Designing a minibinder against a periplasmic heavy metal sensor

An arginine stood out on one helix of the target, a periplasmic heavy metal sensor from Acidithiobacillus caldus. It offered a binder both a charged tip for salt bridges and a long stem to pack against.

Target sequence: MRHRIGWILVLVSTGALAATPASDLPKLTPAEHRYFVHHSLGFHDTFMPYHPGPRWDLQHAQALHLTKAQILALRRQVVGMVRDTKAALQRVHTAQAHYLAQAHQPDPSIRTIRADFAALGLAEAAAASAMMEHHLEAYRLLDPAQQKRYQQLAKDMREQH

Starting binder, 63 residues: DYKFSPTYSKEDQEAFKEAVKLLKEGKKTTEEVFKIIESWVDSGDDDLADMGLDLAYYVADNF

Predicted complex (target, then binder):
Amino acid sequence: MRHRIGWILVLVSTGALAATPASDLPKLTPAEHRYFVHHSLGFHDTFMPYHPGPRWDLQHAQALHLTKAQILALRRQVVGMVRDTKAALQRVHTAQAHYLAQAHQPDPSIRTIRADFAALGLAEAAAASAMMEHHLEAYRLLDPAQQKRYQQLAKDMREQH
Amino acid sequence: DYKFSPTYSKEDQEAFKEAVKLLKEGKKTTEEVFKIIESWVDSGDDDLADMGLDLAYYVADNF
């Protein structure tokens, strides 16, 4: 189980941003990309270890005793999550680029910078919410016995490192 | 470059490669490819559905 759901989310972010071909948009440096991933309101560090998502559920299908109907529903959650997260992260990238363009000015307007921070914060919240919603919807596909197994497995993984 | 699971048929691998090629050439959007992915997930073929998930992550990582 060395693969890497958290690494997949990082790669998703990288791929989504790298696929924006518009020459007018600034490209994120590796440092800006790390900022983006780590500033989705702490989702990867605070929520995901307690609430792993639908891909993780599929990777533990045998231990969770998933039915065929649940596997299909979880696959749909994975596809929806990847699509919705890519769209939300593109909006964060756009908001960050707008902020950075203003922040690099010698004397930017306080009002404009404040508005840019608010817009960036809302975009980050939407990205975190999109991921959280798919993780919780996936959890709600499980019956109570499977949910108990899910919680024990997630706890075991947190305690291994 | 991409390493396919040995359970994926050659025909399925070629469909994956074609979807990526069309994205690189700008002949399909990511939205259009996600519709293809959804059809693979809904196909009733577990190997094709698993490859659909692989394509979803590949698209998100690279496009």

The structures here were computed, and every outcome rests on a predicted assessment of the interface, not on a measured affinity.

That arginine was R75. The binder's second and third helices met it and the nearby target residues V78, V79 and V82, with R55, R76, R83 and K86 adding positive charge. Each round made replacements in the running best, initially the starting binder, and was judged against it.

The first round tried E38→W, which was strongly detrimental to predicted binding. E38, on the binder's second helix, had formed a salt bridge with the target's R83, and the variant could not be placed reliably on the target. Tryptophan removed the charge and added bulk, and either could have mattered.

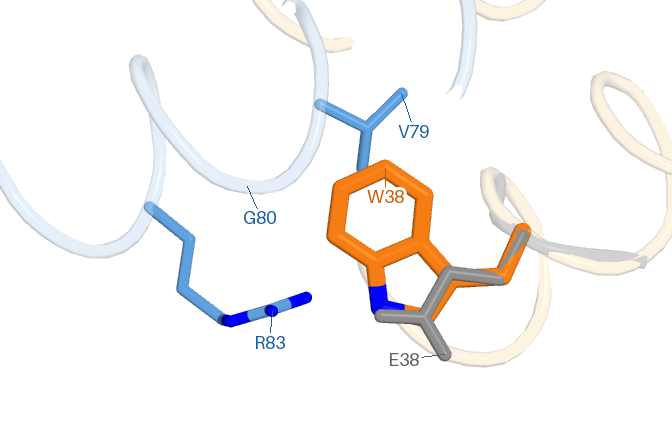
E38→W near target V79, G80 and R83, with the old side chain gray, the new one orange and target residues blue. Throughout, dashed lines are the polar contacts of just the one model drawn; a bond that most other predictions lack is treated as absent in the text.

Predicted binding after D50→H was much weaker. D50, on the third helix, had paired with the target's R75, whereas the histidine variant had no dependable bound structure. A mostly neutral histidine was probably a poor substitute for a carboxylate beside arginine.

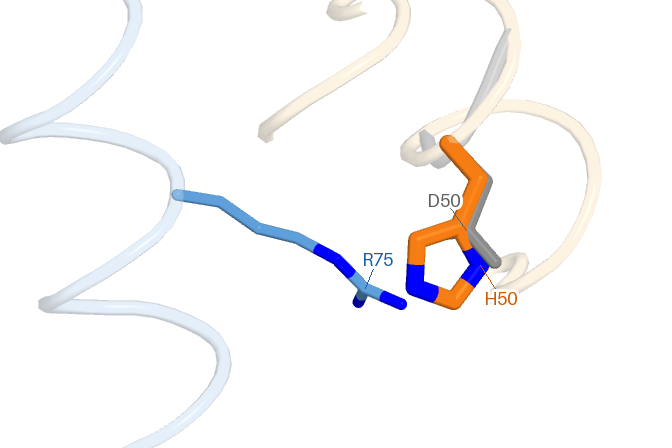
D50→H beside target R75.

Once N62→Y and F63→Q were introduced together, the modelled interaction weakened. At the binder's C-terminus, F63 had made a backbone hydrogen bond to the target's K86, while N62 had no lasting contact. In a shifted pose, Y62 took over that bond, Q63 only grazed K86, and the binder's L53 gained packing against target R55. These contacts did not clearly explain the decline, and the starting binder remained the running best.

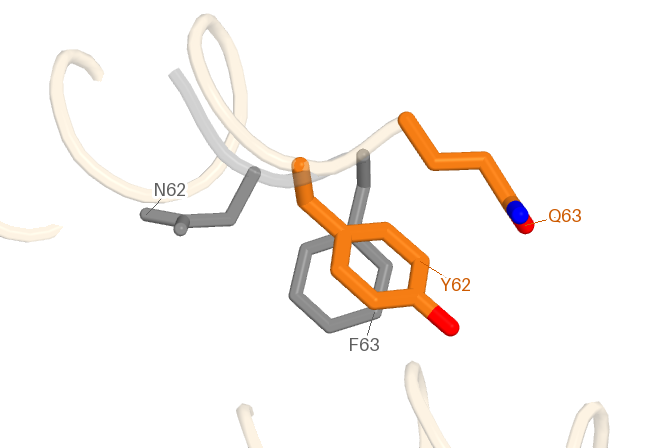
N62→Y and F63→Q, with no target residue close enough to be drawn.

Computationally, the binder carrying I37→R and N62→H bound far less favorably than the running best. I37, on the second helix, had packed against the target's V79, and N62 had no regular partner. No convincing complex emerged. Arginine plausibly suited neither the valine nor the positive surroundings, but its effect could not be separated from the histidine's.

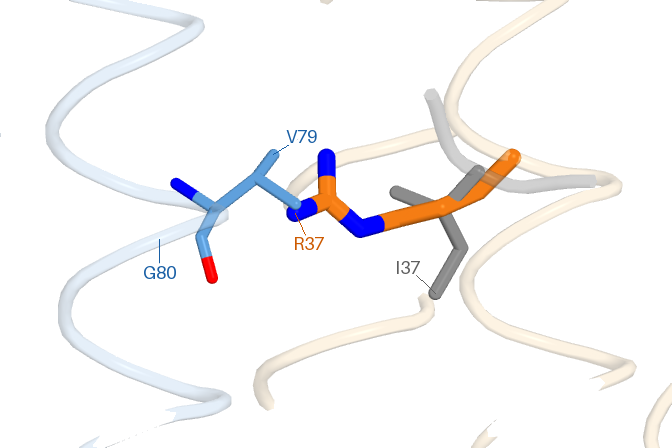
I37→R near target V79 and G80.

For D61→M, the predicted outcome was a large loss of affinity. D61, late in the third helix, had only brushed the target's L11, yet the variant had no trustworthy pose. So faint a contact left the loss unexplained.

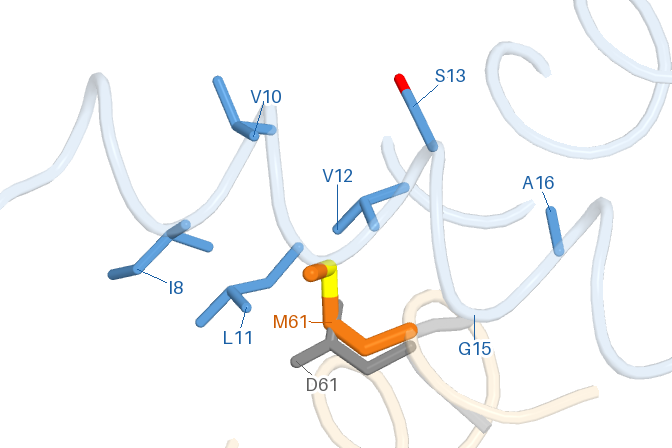
D61→M near target V10, L11 and V12.

With V41→L, predicted binding went sharply down. V41, on the second helix, had packed against the target's R75, and the leucine variant found no settled placement. Both residues are hydrophobic, so the likelier difficulty was leucine's greater length and different branching.

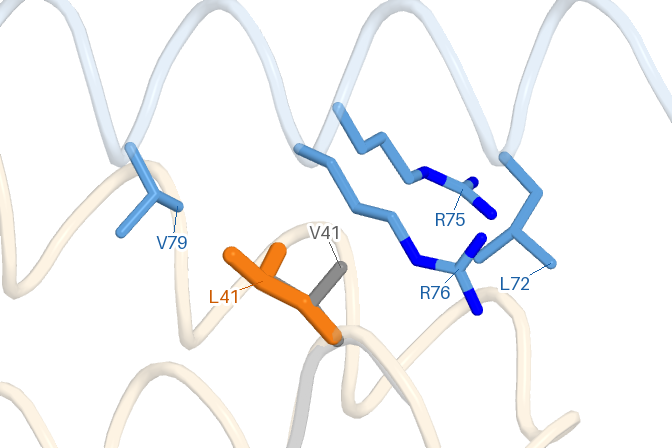
V41→L among target L72, R75, R76 and V79.

As far as predicted binding went, A60→F was beneficial. On the third helix, A60 had scarcely reached the target's V82 and K86. F60 packed against both, and against T85 and L89 as well. The pose shifted, bringing the binder's V59 onto K86. The ring apparently covered nonpolar surface, including the lysine's stem, that a methyl group could not. This variant became the running best.

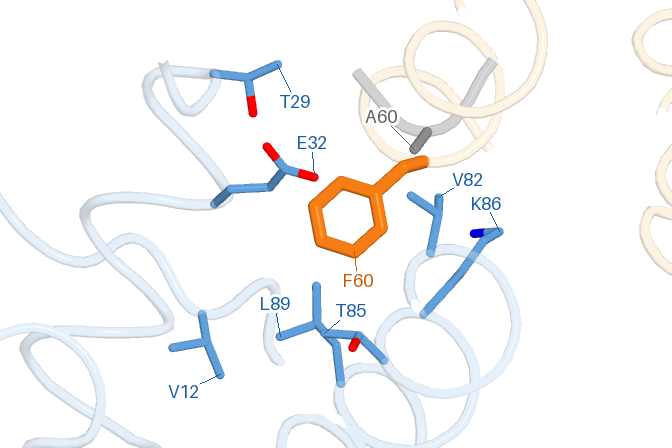
A60→F near target V82, T85, K86 and L89.

Binding after Y2→F and F60→K was predicted to be much weaker. Y2, in the binder's opening loop, had no steady contact, while F60 had covered the target's V82, T85, K86 and L89. The variant could not be docked with confidence. Trading the ring for a positive charge beside K86 was the likelier cause, although neither replacement was tested alone.

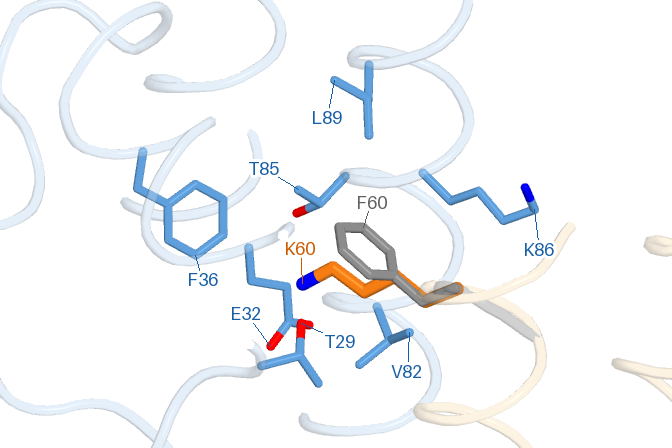
F60→K near target V82, T85, K86 and L89.

Once I37→Y and D61→L were introduced, the computed interaction weakened greatly. I37 had rested on the target's V79, and D61 now lay lightly against target T29. No reliable complex was obtained. Tyrosine may have crowded the valine, but the leucine could also have been responsible.

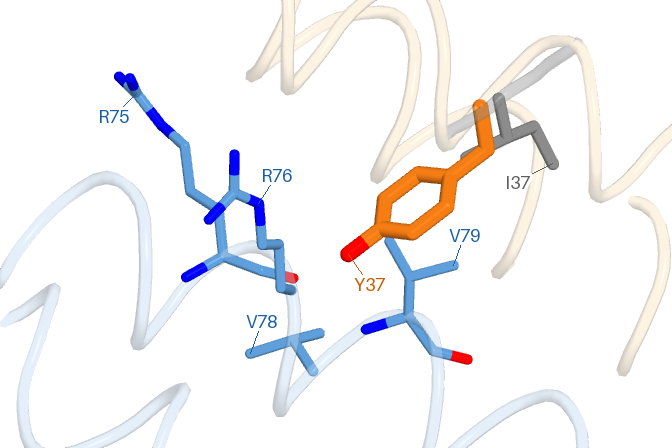
I37→Y near target R75, R76, V78 and V79.

In the computation, the binder carrying D46→L and A49→R compared very unfavorably with the running best. Both positions lay early in the third helix, where D46 had formed a salt bridge with the target's R75 and A49 had packed against it. The variant's placement was uncertain. Together the replacements removed an acid and put a long positive side chain beside R75, a likely mismatch in both charge and size.

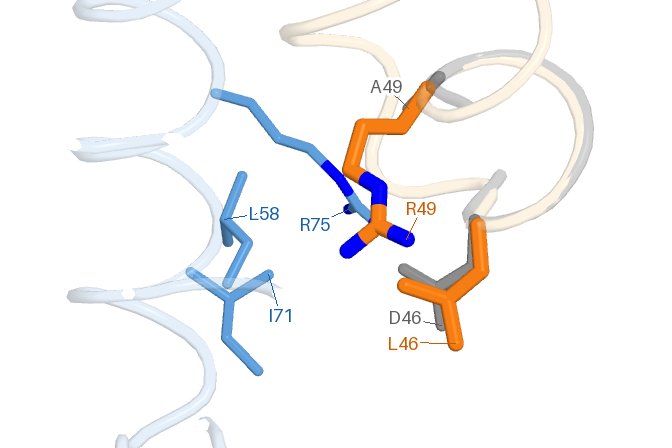
D46→L and A49→R near target L58, I71 and R75.

For E38→A with F63→L, the predicted outcome was a steep loss of affinity. E38 had supplied the salt bridge to the target's R83, and F63 the backbone bond to K86. The variant yielded no credible pose. Alanine added no bulk but could not pair with arginine, which suggested a role for the charge, though this round alone could not separate the replacements.

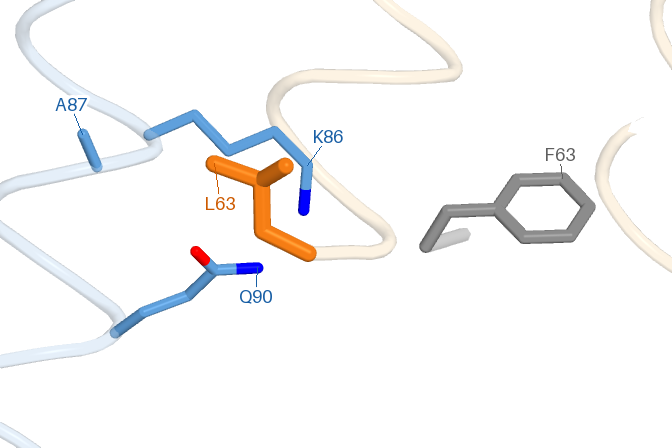
F63→L near target K86, A87 and Q90.

With D61→N, modelled binding dropped a long way. D61 had only skimmed the target's T29, and the variant had no dependable pose. Asparagine kept roughly the same shape without the charge, but the contacts did not reveal why this mattered here.

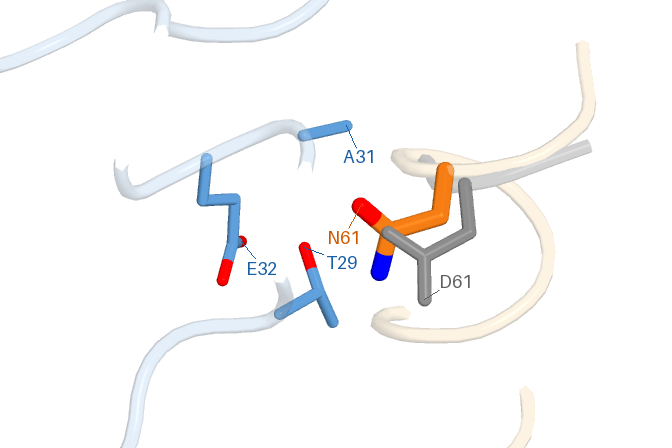
D61→N near target T29, A31 and E32.

For predicted binding to the target, F63→L alone was about neutral. L63 kept the hydrogen bond to the target's K86, as a bond made through the backbone can, and the binder's F34 gained packing against target V79. The replacement was not carried forward, but it pointed to E38→A as the damaging half of the earlier pair.

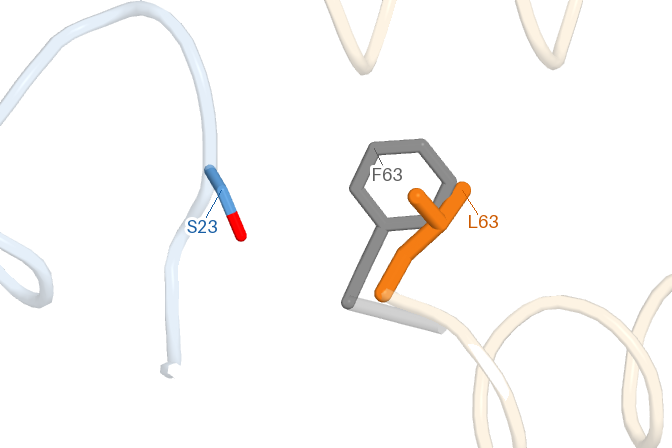
F63→L with target S23.

Computed binding after L53→W was far weaker. L53, midway along the third helix, had packed against the target's R75 and V78, and the variant could not be positioned with any certainty. The large, rigid indole probably did not fit the space that leucine had filled.

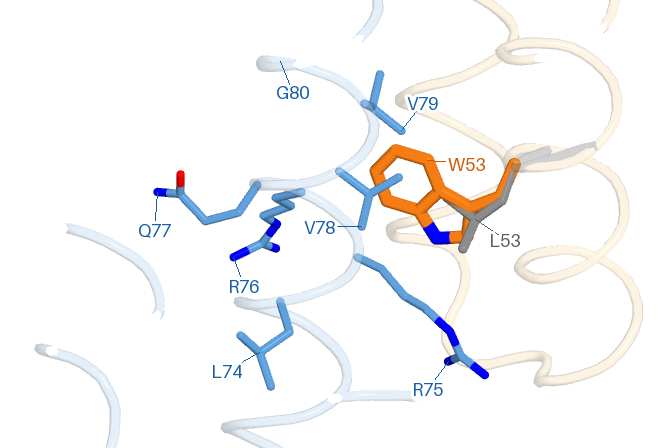
L53→W near target R75, V78 and V79.

Once T7→S and D42→E were introduced, the predicted interaction strengthened. Position 7, in the binder's opening loop, had no lasting target contact before or after. On the second helix, E42 kept the salt bridge that D42 had made with the target's R76, and the pose shifted. Glutamate's extra reach may have eased that pairing, though neither replacement was isolated. Both joined F60 in the running best.

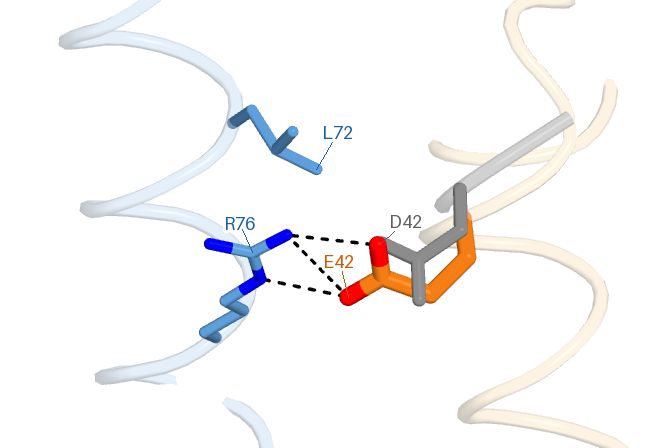
D42→E near target L72 and R76.

Computationally, the binder carrying F34→W and Y57→W bound far less well than the running best. F34, on the second helix, had packed against the target's V82 and R83, and Y57, on the third, against V78 and V82. No convincing complex remained. Larger rings around the same valine may have crowded it, but either replacement might have sufficed.

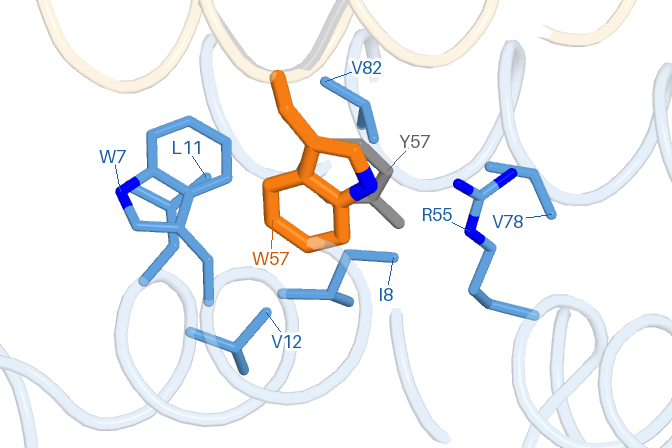
Y57→W near target R55, V78 and V82.

For K17→R with D61→M, the predicted outcome was a gain of affinity. Position 17, on the binder's first helix, had no steady target contact in either form. D61 had by now been packing against the target's W7, whereas M61, in a shifted pose, lightly touched target P30, H33 and R34. These contacts did not explain the gain. Since D61→M alone had fared very poorly in the starting binder, its effect may have depended on the accompanying or earlier replacements. Both were kept.

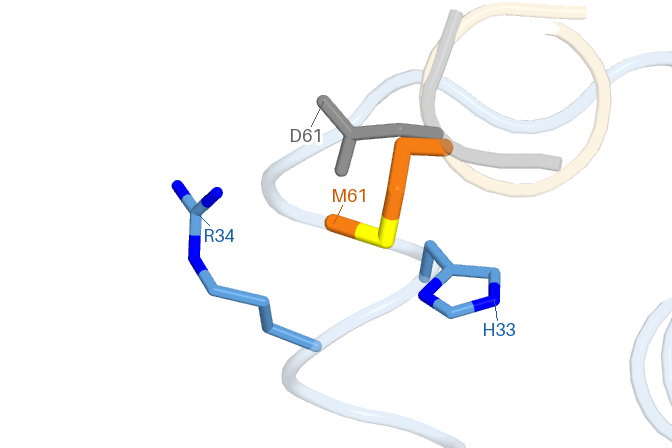
D61→M near target H33 and R34.

That variant was the overall best, carrying T7→S, K17→R, D42→E, A60→F and D61→M. Its predicted binding was far better than that of the starting binder, and its interface was modelled with confidence.

Final sequence: DYKFSPSYSKEDQEAFREAVKLLKEGKKTTEEVFKIIESWVESGDDDLADMGLDLAYYVFMNF

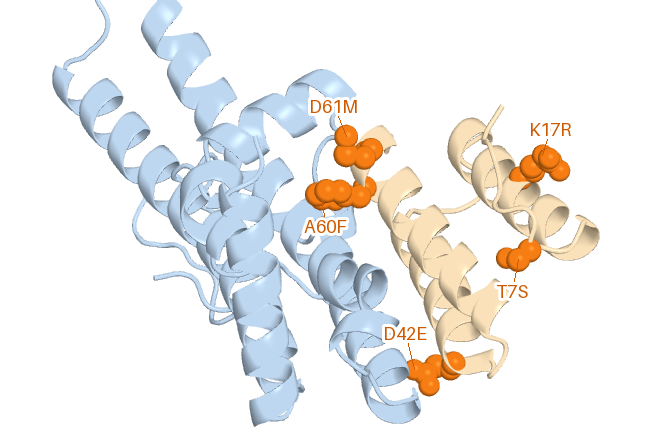
The final complex, with the target pale blue, the binder pale orange and side chains that differ from the start as orange spheres.

For this target, the predictions favored acidic side chains facing the arginines: the binder's D46 and D50 at R75, E38 at R83, and glutamate at position 42 at R76. Binder D54 paired with target R55 as well, but was never varied. Between the charges, they favored close nonpolar packing, with the binder's V41, A49 and L53 against R75, I37 against V79, and F34 and Y57 around V82. The clear opening for a larger side chain was binder position 60, where phenylalanine finally covered the target's H33, V82, T85, K86 and L89. Position 63 bonded to K86 through its backbone and accepted leucine, while position 61 gave no simple rule. The predictions argued against removing the acids that paired with arginines and against enlarging residues already packed, such as V41 and L53. Less certainly, since such replacements came only in pairs, they argued against adding positive charge along this already positive face.